Fitting a minibinder to the edge of a PIN domain

The surface covered by this binder was a short β-strand and the helices on either side of it, on a PIN domain-containing protein from Rhodobacterales. The strand offered backbone groups for hydrogen bonding, and the helices presented a mix of hydrophobic and charged side chains.

The target sequence, which may be one domain of the protein: MKEPLMPYDETTQPEPPVYIVLDSNILIAEDLCGALQAVGPCRVLNVPHPDELIRVLDGEARISAAFLEMRYDQVVEAALDRALARRGARIVLTMGEDDEIKVAKQGWAMLVRPFTDDMVRGVLPPLVKGA

The starting minibinder, 94 residues long: GELRYAPFRIGPGLTQVFPAEFDEEGRAVIPIPLRLARVFLLVAERYGLEVEVEVGEDAATFRMSRETFERLIEVFNENVEEVSAIYAEALRRQ

Structure prediction before any mutation:
């Protein structure tokens, strides 16, 4: 039986964050998943190509962050920026270092390889209830 | 054919997605990277699921009935600890 929501519950039990990792290299995706899980309980969905991501997003109402091995222009051309924003996701690009200015202007982040657990933690959004 | 996706839970909190299509006979056709193909073969064998496999250069193409496809997804979702052990064992041999 799931625990009901109660007014006096000292712990607010938010749903675990959902992260998207879009990377065709499974080793990179596994490393990133490990770093995300070291931060705390979460669900990570590793998607190899953008075509699958569109369909995966139909099944997810909220995304905390999406780590995309895509260039800035590719994200925009695929309308993934809008799809992810509607789900509350922070966008983190893992490639396209020369897009840094465009990325920063959008309020997105970059995660330059090789990355550490601390760098991954640094790009994650804070846990915000009902934001 | 209509392209679908196949979500397989391969560890606690980790789901690996693959593209999935259905052929004219209604069978699921799923290309799985060679690195992961052994995991799916071992799981299918362990749970008595019939799959056909064609090994290519970059991926192994799995073909199975729609019923088996749905059962395979359920097996991964319901047996995360055993699946994770099979996954770890398969990678050690490489």
């Amino acid at each position: 039986m799931k625990e009901p929501l109660m007014p006096y519950d000292e712990t607010t039990q938010p749903e675990p964050p959902v992260y998207i990792v879009l990377d065709s290299n499974i080793l990179i995706a596994e490393d990133l998943c490990g770093a995300l899980q070291a931060v705390g309980p979460c669900r990570v969905l590793n998607v190899p190509h953008p075509d699958e991501l569109i369909r995966v997003l139909d099944g997810e109402a909220r995304i905390s962050a999406a780590f995309l091995e895509m260039r800035y222009d590719q994200v925009v051309e695929a309308a993934l920026d809008r799809a992810l924003a509607r789900r509350g996701a922070r966008i983190v690009l893992t490639m396209g270092e020369d897009d840094e200015i465009k990325v920063a202007k959008q309020g997105w982040a970059m995660l330059v390889r090789p990355f550490t657990d601390d760098m991954v933690r640094g790009v994650l959004p804070p846990l915000v209830k009902g934001a | 054919g209509e392209l679908r996706y196949a979500p397989f839970r391969i560890g606690p909190g980790l789901t690996q997605v693959f593209p999935a299509e259905f052929d004219e006979e209604g069978r699921a056709v799923i290309p799985i990277p060679l690195r992961l193909a052994r995991v799916f073969l071992l799981v299918a064998e362990r749970y008595g699921l019939e799959v056909e496999v064609e090994v290519g250069e970059d991926a192994a193409t799995f073909r199975m009935s729609r019923e088996t496809f749905e059962r395979l997804i359920e097996v991964f979702n319901e047996n995360v600890e055993e699946v994770s052990a099979i996954y770890a064992e398969a990678l050690r041999r490489q």

The binder's second strand and the loop before it paired with target Val44 and Asn46. On one side, binder Tyr5, Val17 and Pro19 covered a helical patch formed by target Glu52, Arg55 and Val56. On the other, two binder helices reached target Ile26, Leu27 and Glu30.

In each step, a script made one replacement in the parent, meaning the best design so far. All structures and effects came from a computer model, without experimental confirmation.

Introduced into the binder, Val17Ala gave a severely compromised predicted affinity. The valine had formed a backbone hydrogen bond with target Asn46 while its side chain rested on Val47, Glu52 and Val56. With alanine, the model could not place the binder reliably. Alanine has the same backbone groups, so the missing hydrophobic bulk was the likely cause.

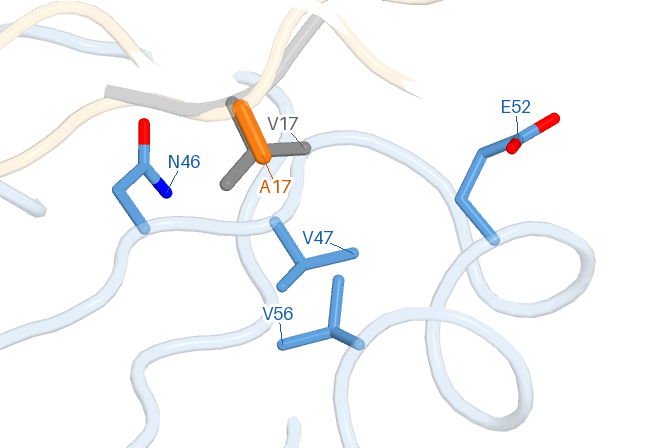
Val17Ala, with the old side chain in gray, the new one in orange, and target Asn46, Val47, Glu52 and Val56 in blue. In every panel, a dashed line is a polar contact in that particular model; the description keeps to bonds found in a majority of the models.

The model suggested that Gln16Tyr left affinity far lower than before. Glutamine had lain against target Asn46 and hydrogen-bonded to it, a natural pairing for two residues with amide side chains. Tyrosine yielded no trustworthy complex, perhaps because its rigid ring could not reproduce that fit.

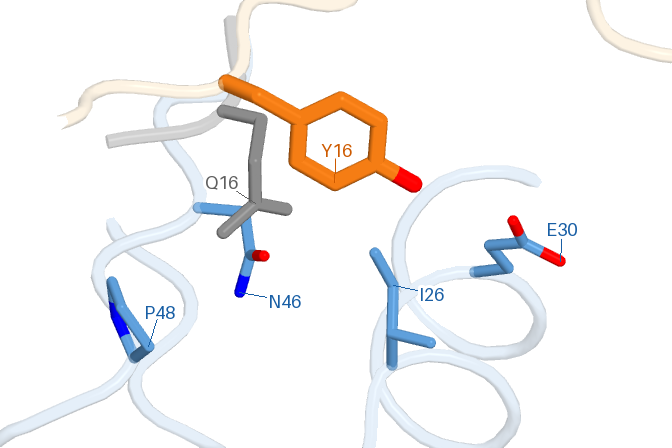
Gln16Tyr with target Ile26, Glu30, Asn46 and Pro48.

For Leu3Ser, the model's output was impaired binding. This loop residue had made a backbone hydrogen bond to target Arg55, whereas serine made no lasting contact. Since the bond involved the backbone, the replacement may have acted by changing how the loop lay.

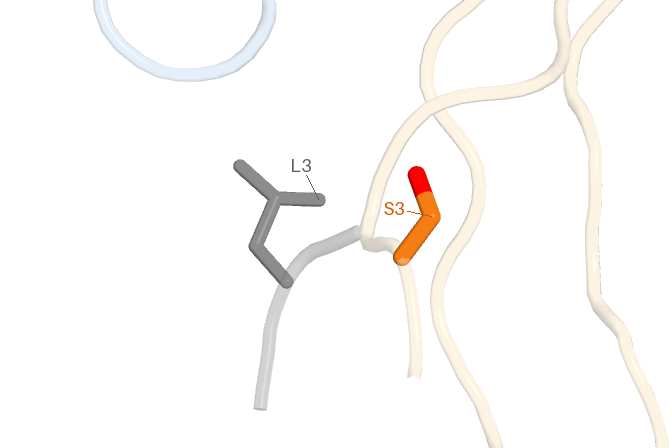
Leu3Ser, with the old binder laid onto the new pose and no target residue near enough to draw.

Thr15Ser gave a predicted affinity that was badly compromised. On the second strand, threonine had paired its backbone with target Val44 and Asn46 and leaned on Leu45. Serine lacks just one methyl group, yet the binder's placement became uncertain. Threonine's branched side chain favors strand conformations, so both packing and strand shape may have suffered.

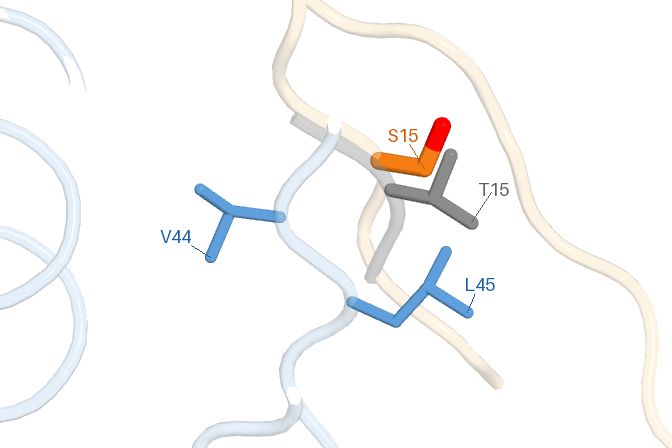
Thr15Ser beside target Val44 and Leu45.

According to the model, Val17Ile left affinity higher than before. Isoleucine kept the backbone bond to target Asn46 and the packing against Val47 and Val56, and it now rested on Asn46 instead of Glu52. One extra carbon probably filled the space better while preserving the branching that suits a strand. This design became the parent.

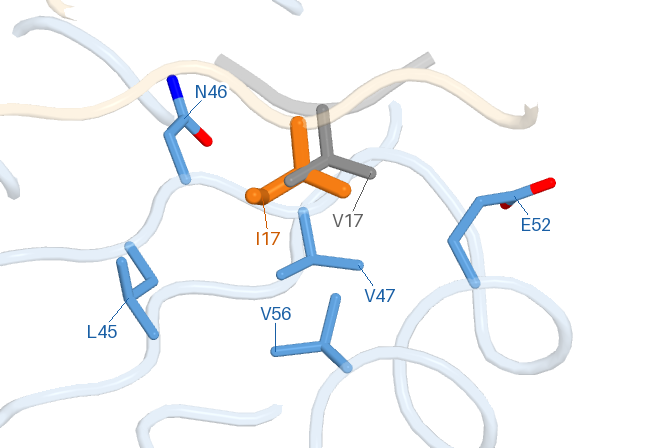
Val17Ile among target Leu45, Asn46, Val47, Glu52 and Val56.

The prediction for Leu3Val was greatly impaired binding. In the new parent Leu3 had no persistent target contact, and neither did valine. Elsewhere, binder Tyr5 lost its packing against target Val56, and binder Ile17 its packing against Asn46, which suggested an indirect effect on how the binder was seated.

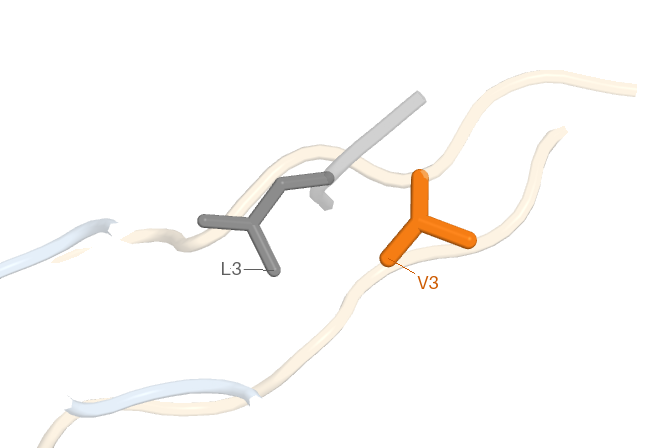
Leu3Val, with the old binder superimposed on the new pose and no target residue in range.

Introduced again, now alongside Ile17, Leu3Ser gave a much weaker predicted affinity. Neither leucine nor serine touched the target consistently, so the contacts did not explain the loss.

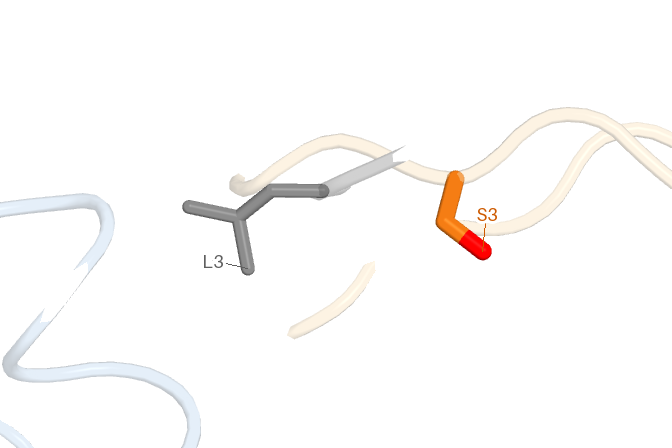
Leu3Ser, with the old binder overlaid on the new pose and no target residue close enough to show.

The model suggested that Gln16Tyr, repeated on this parent, left affinity far lower. Here glutamine had packed against target Asn46 and hydrogen-bonded to both its backbone and its side chain. Tyrosine again left the binder without a convincing position, supporting the idea that the amide suited this spot.

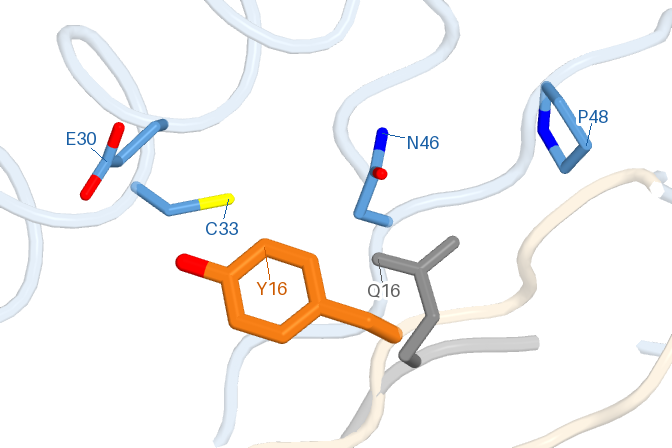
Gln16Tyr with target Glu30, Cys33, Asn46 and Pro48.

For Tyr5Arg, the model returned strongly impaired binding. This first-strand tyrosine had lain across target Arg55 and Val56, and no reliable complex emerged without it. Arginine removed a flat aromatic surface and probably brought a positive charge close to the target's own arginine.

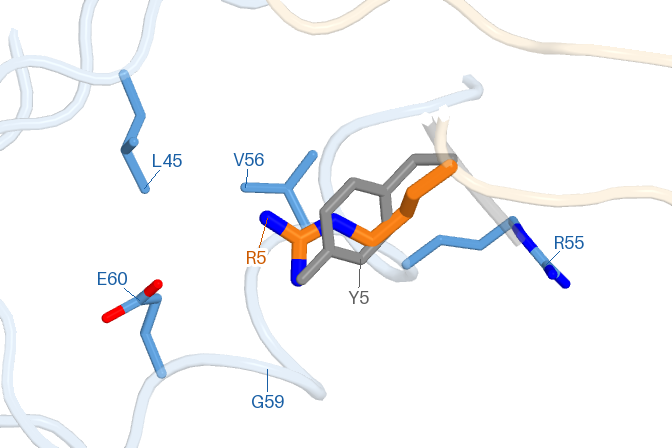
Tyr5Arg near target Leu45, Arg55, Val56, Gly59 and Glu60.

Placed in the binder's third helix, Ala88Gln gave a predicted affinity that was roughly conserved. Neither residue held a contact with the target, which may be why the longer, polar side chain was tolerated. The replacement was not carried forward.

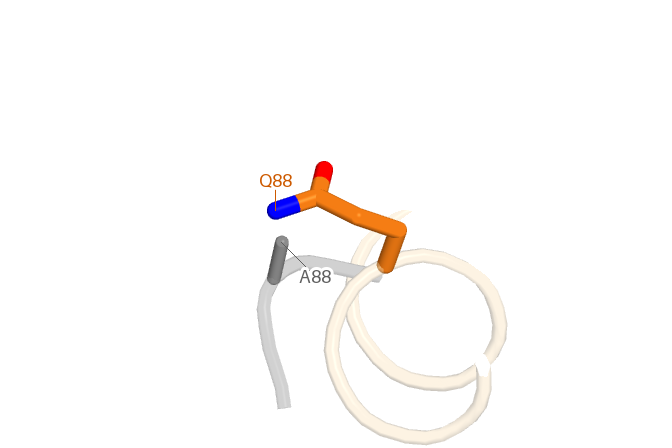
Ala88Gln, with the old binder laid onto the new pose and no target residue in range.

In the model, Ile17Trp left affinity much lower than before. Tryptophan touched target Val47, Pro48 and Glu52, but the backbone bond to Asn46 disappeared and the binder shifted. Binder Tyr5 moved from target Arg55 and Val56 to Pro48 and His49, binder Pro19 left Glu52, and binder Tyr87 gained a hydrogen bond to target Gln37. Together with the alanine result, this suggested a site that needed filling but had little room to spare.

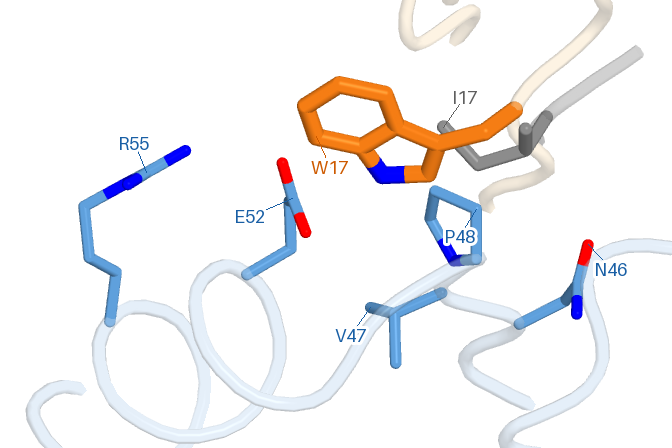
Ile17Trp, with the old binder overlaid on the new pose, beside target Asn46, Val47, Pro48, Glu52 and Arg55.

The computed result for Pro12Ala was sharply impaired binding. In the loop before the second strand, the proline's backbone had hydrogen-bonded to target Gln37. Alanine only grazed Cys33 and Gln37, and binder Tyr5 lost contact with target Val56. Proline's ring may have held the loop in a shape that lined up the strand.

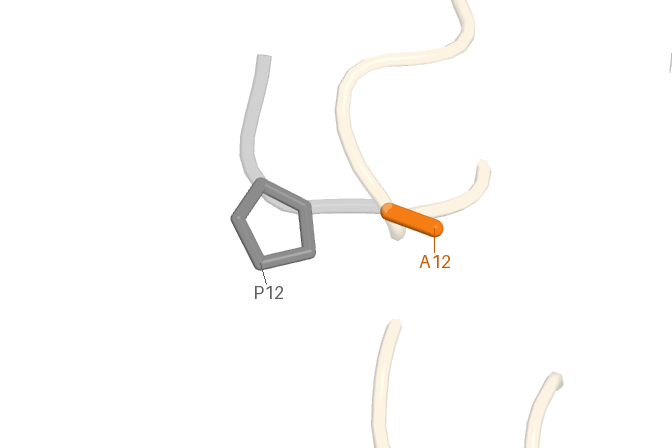
Pro12Ala, with no target residue near enough to draw.

Introduced into the second strand, Leu14Arg gave an improved predicted affinity. Arginine kept leucine's packing against target Cys33 and Val44, added contact with Gln37, and formed a salt bridge with Glu30. Its hydrocarbon stem apparently did the leucine's job while its positive tip reached the acid. This design, carrying Val17Ile/Leu14Arg, became the parent.

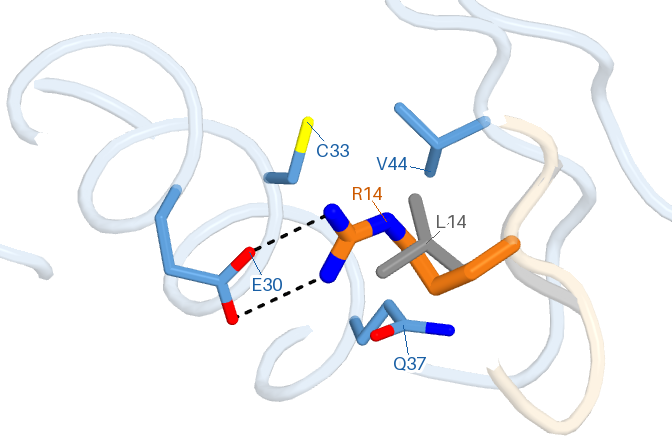
Leu14Arg with target Glu30, Cys33, Gln37 and Val44.

The model suggested that Arg14Tyr left affinity lower than the parent's. Tyrosine still covered target Cys33 and Val44 and also touched Asn46, while binder Gly13 gained a backbone hydrogen bond to target Gln37. These additions seemingly did not make up for losing the salt bridge to Glu30.

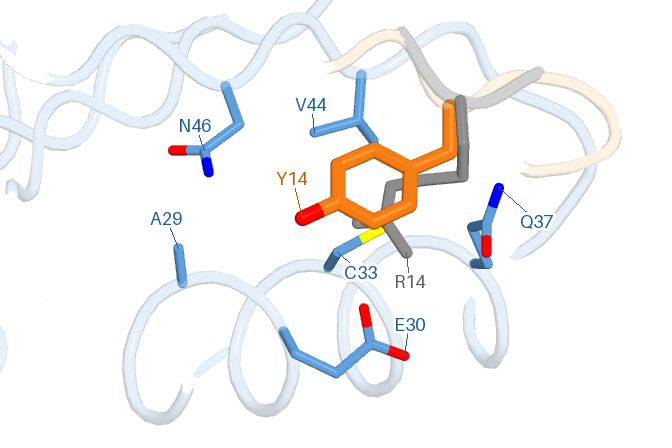
Arg14Tyr among target Ala29, Glu30, Cys33, Gln37, Val44 and Asn46.

For Arg35Ile, the model's output was essentially unaltered binding. In the binder's first helix, arginine had rested on target Leu27, and isoleucine rested on neighboring Ile26 instead. One hydrophobic contact appeared to substitute for another, and the parent was kept.

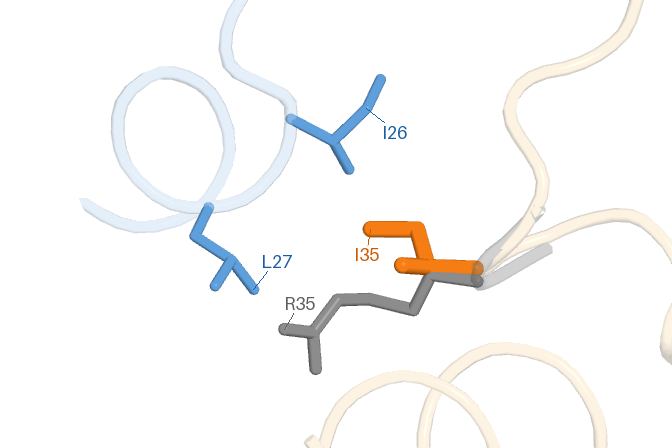
Arg35Ile beside target Ile26 and Leu27.

Arg4Lys gave a compromised predicted affinity. This loop arginine had made a backbone hydrogen bond to target Arg55, despite their like charges. Lysine packed against Arg55 but lost the bond, plausibly leaving the repulsion with less to offset it.

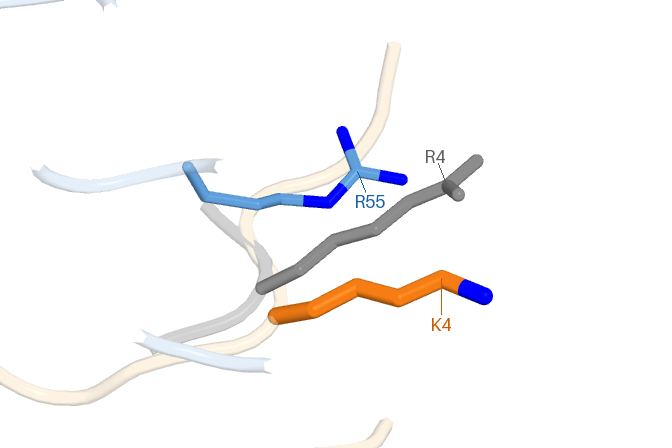
Arg4Lys next to target Arg55.

The best design overall was Leu14Arg/Val17Ile, with a confidently modelled interface and predicted binding far better than that of the starting design.

Its sequence: GELRYAPFRIGPGRTQIFPAEFDEEGRAVIPIPLRLARVFLLVAERYGLEVEVEVGEDAATFRMSRETFERLIEVFNENVEEVSAIYAEALRRQ

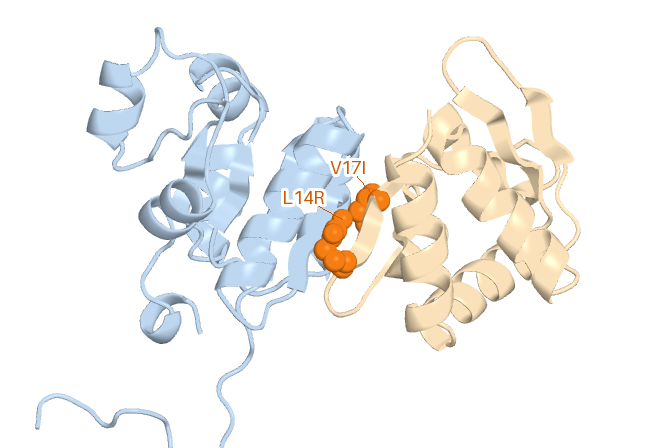
The final complex, with the target in pale blue, the binder in pale orange, and the side chains changed by Leu14Arg/Val17Ile as orange spheres.

Against this target, the predictions favored a binder strand paired with Val44 and Asn46 and carrying closely fitted side chains. That meant arginine at binder position 14 to cover target Cys33 and Val44 and reach Glu30, branched threonine at 15, and glutamine at 16 to bond with target Asn46. Position 17 did best with a medium-sized, branched hydrophobic residue against target Val47 and Val56, with isoleucine ahead of valine. Around the strand, the model preferred the binder's aromatic Tyr5 over the target's Arg55 and Val56, along with Pro12, Leu3 and Arg4 in the binder's loops. Binder positions 35 and 88 each tolerated the one replacement tried.

The predictions argued against a tiny or very bulky residue at binder position 17, tyrosine at 14 or 16, serine at 15 and arginine at 5. They also disfavored every loop replacement tried, even conservative ones and those at a position with no lasting contact with the target.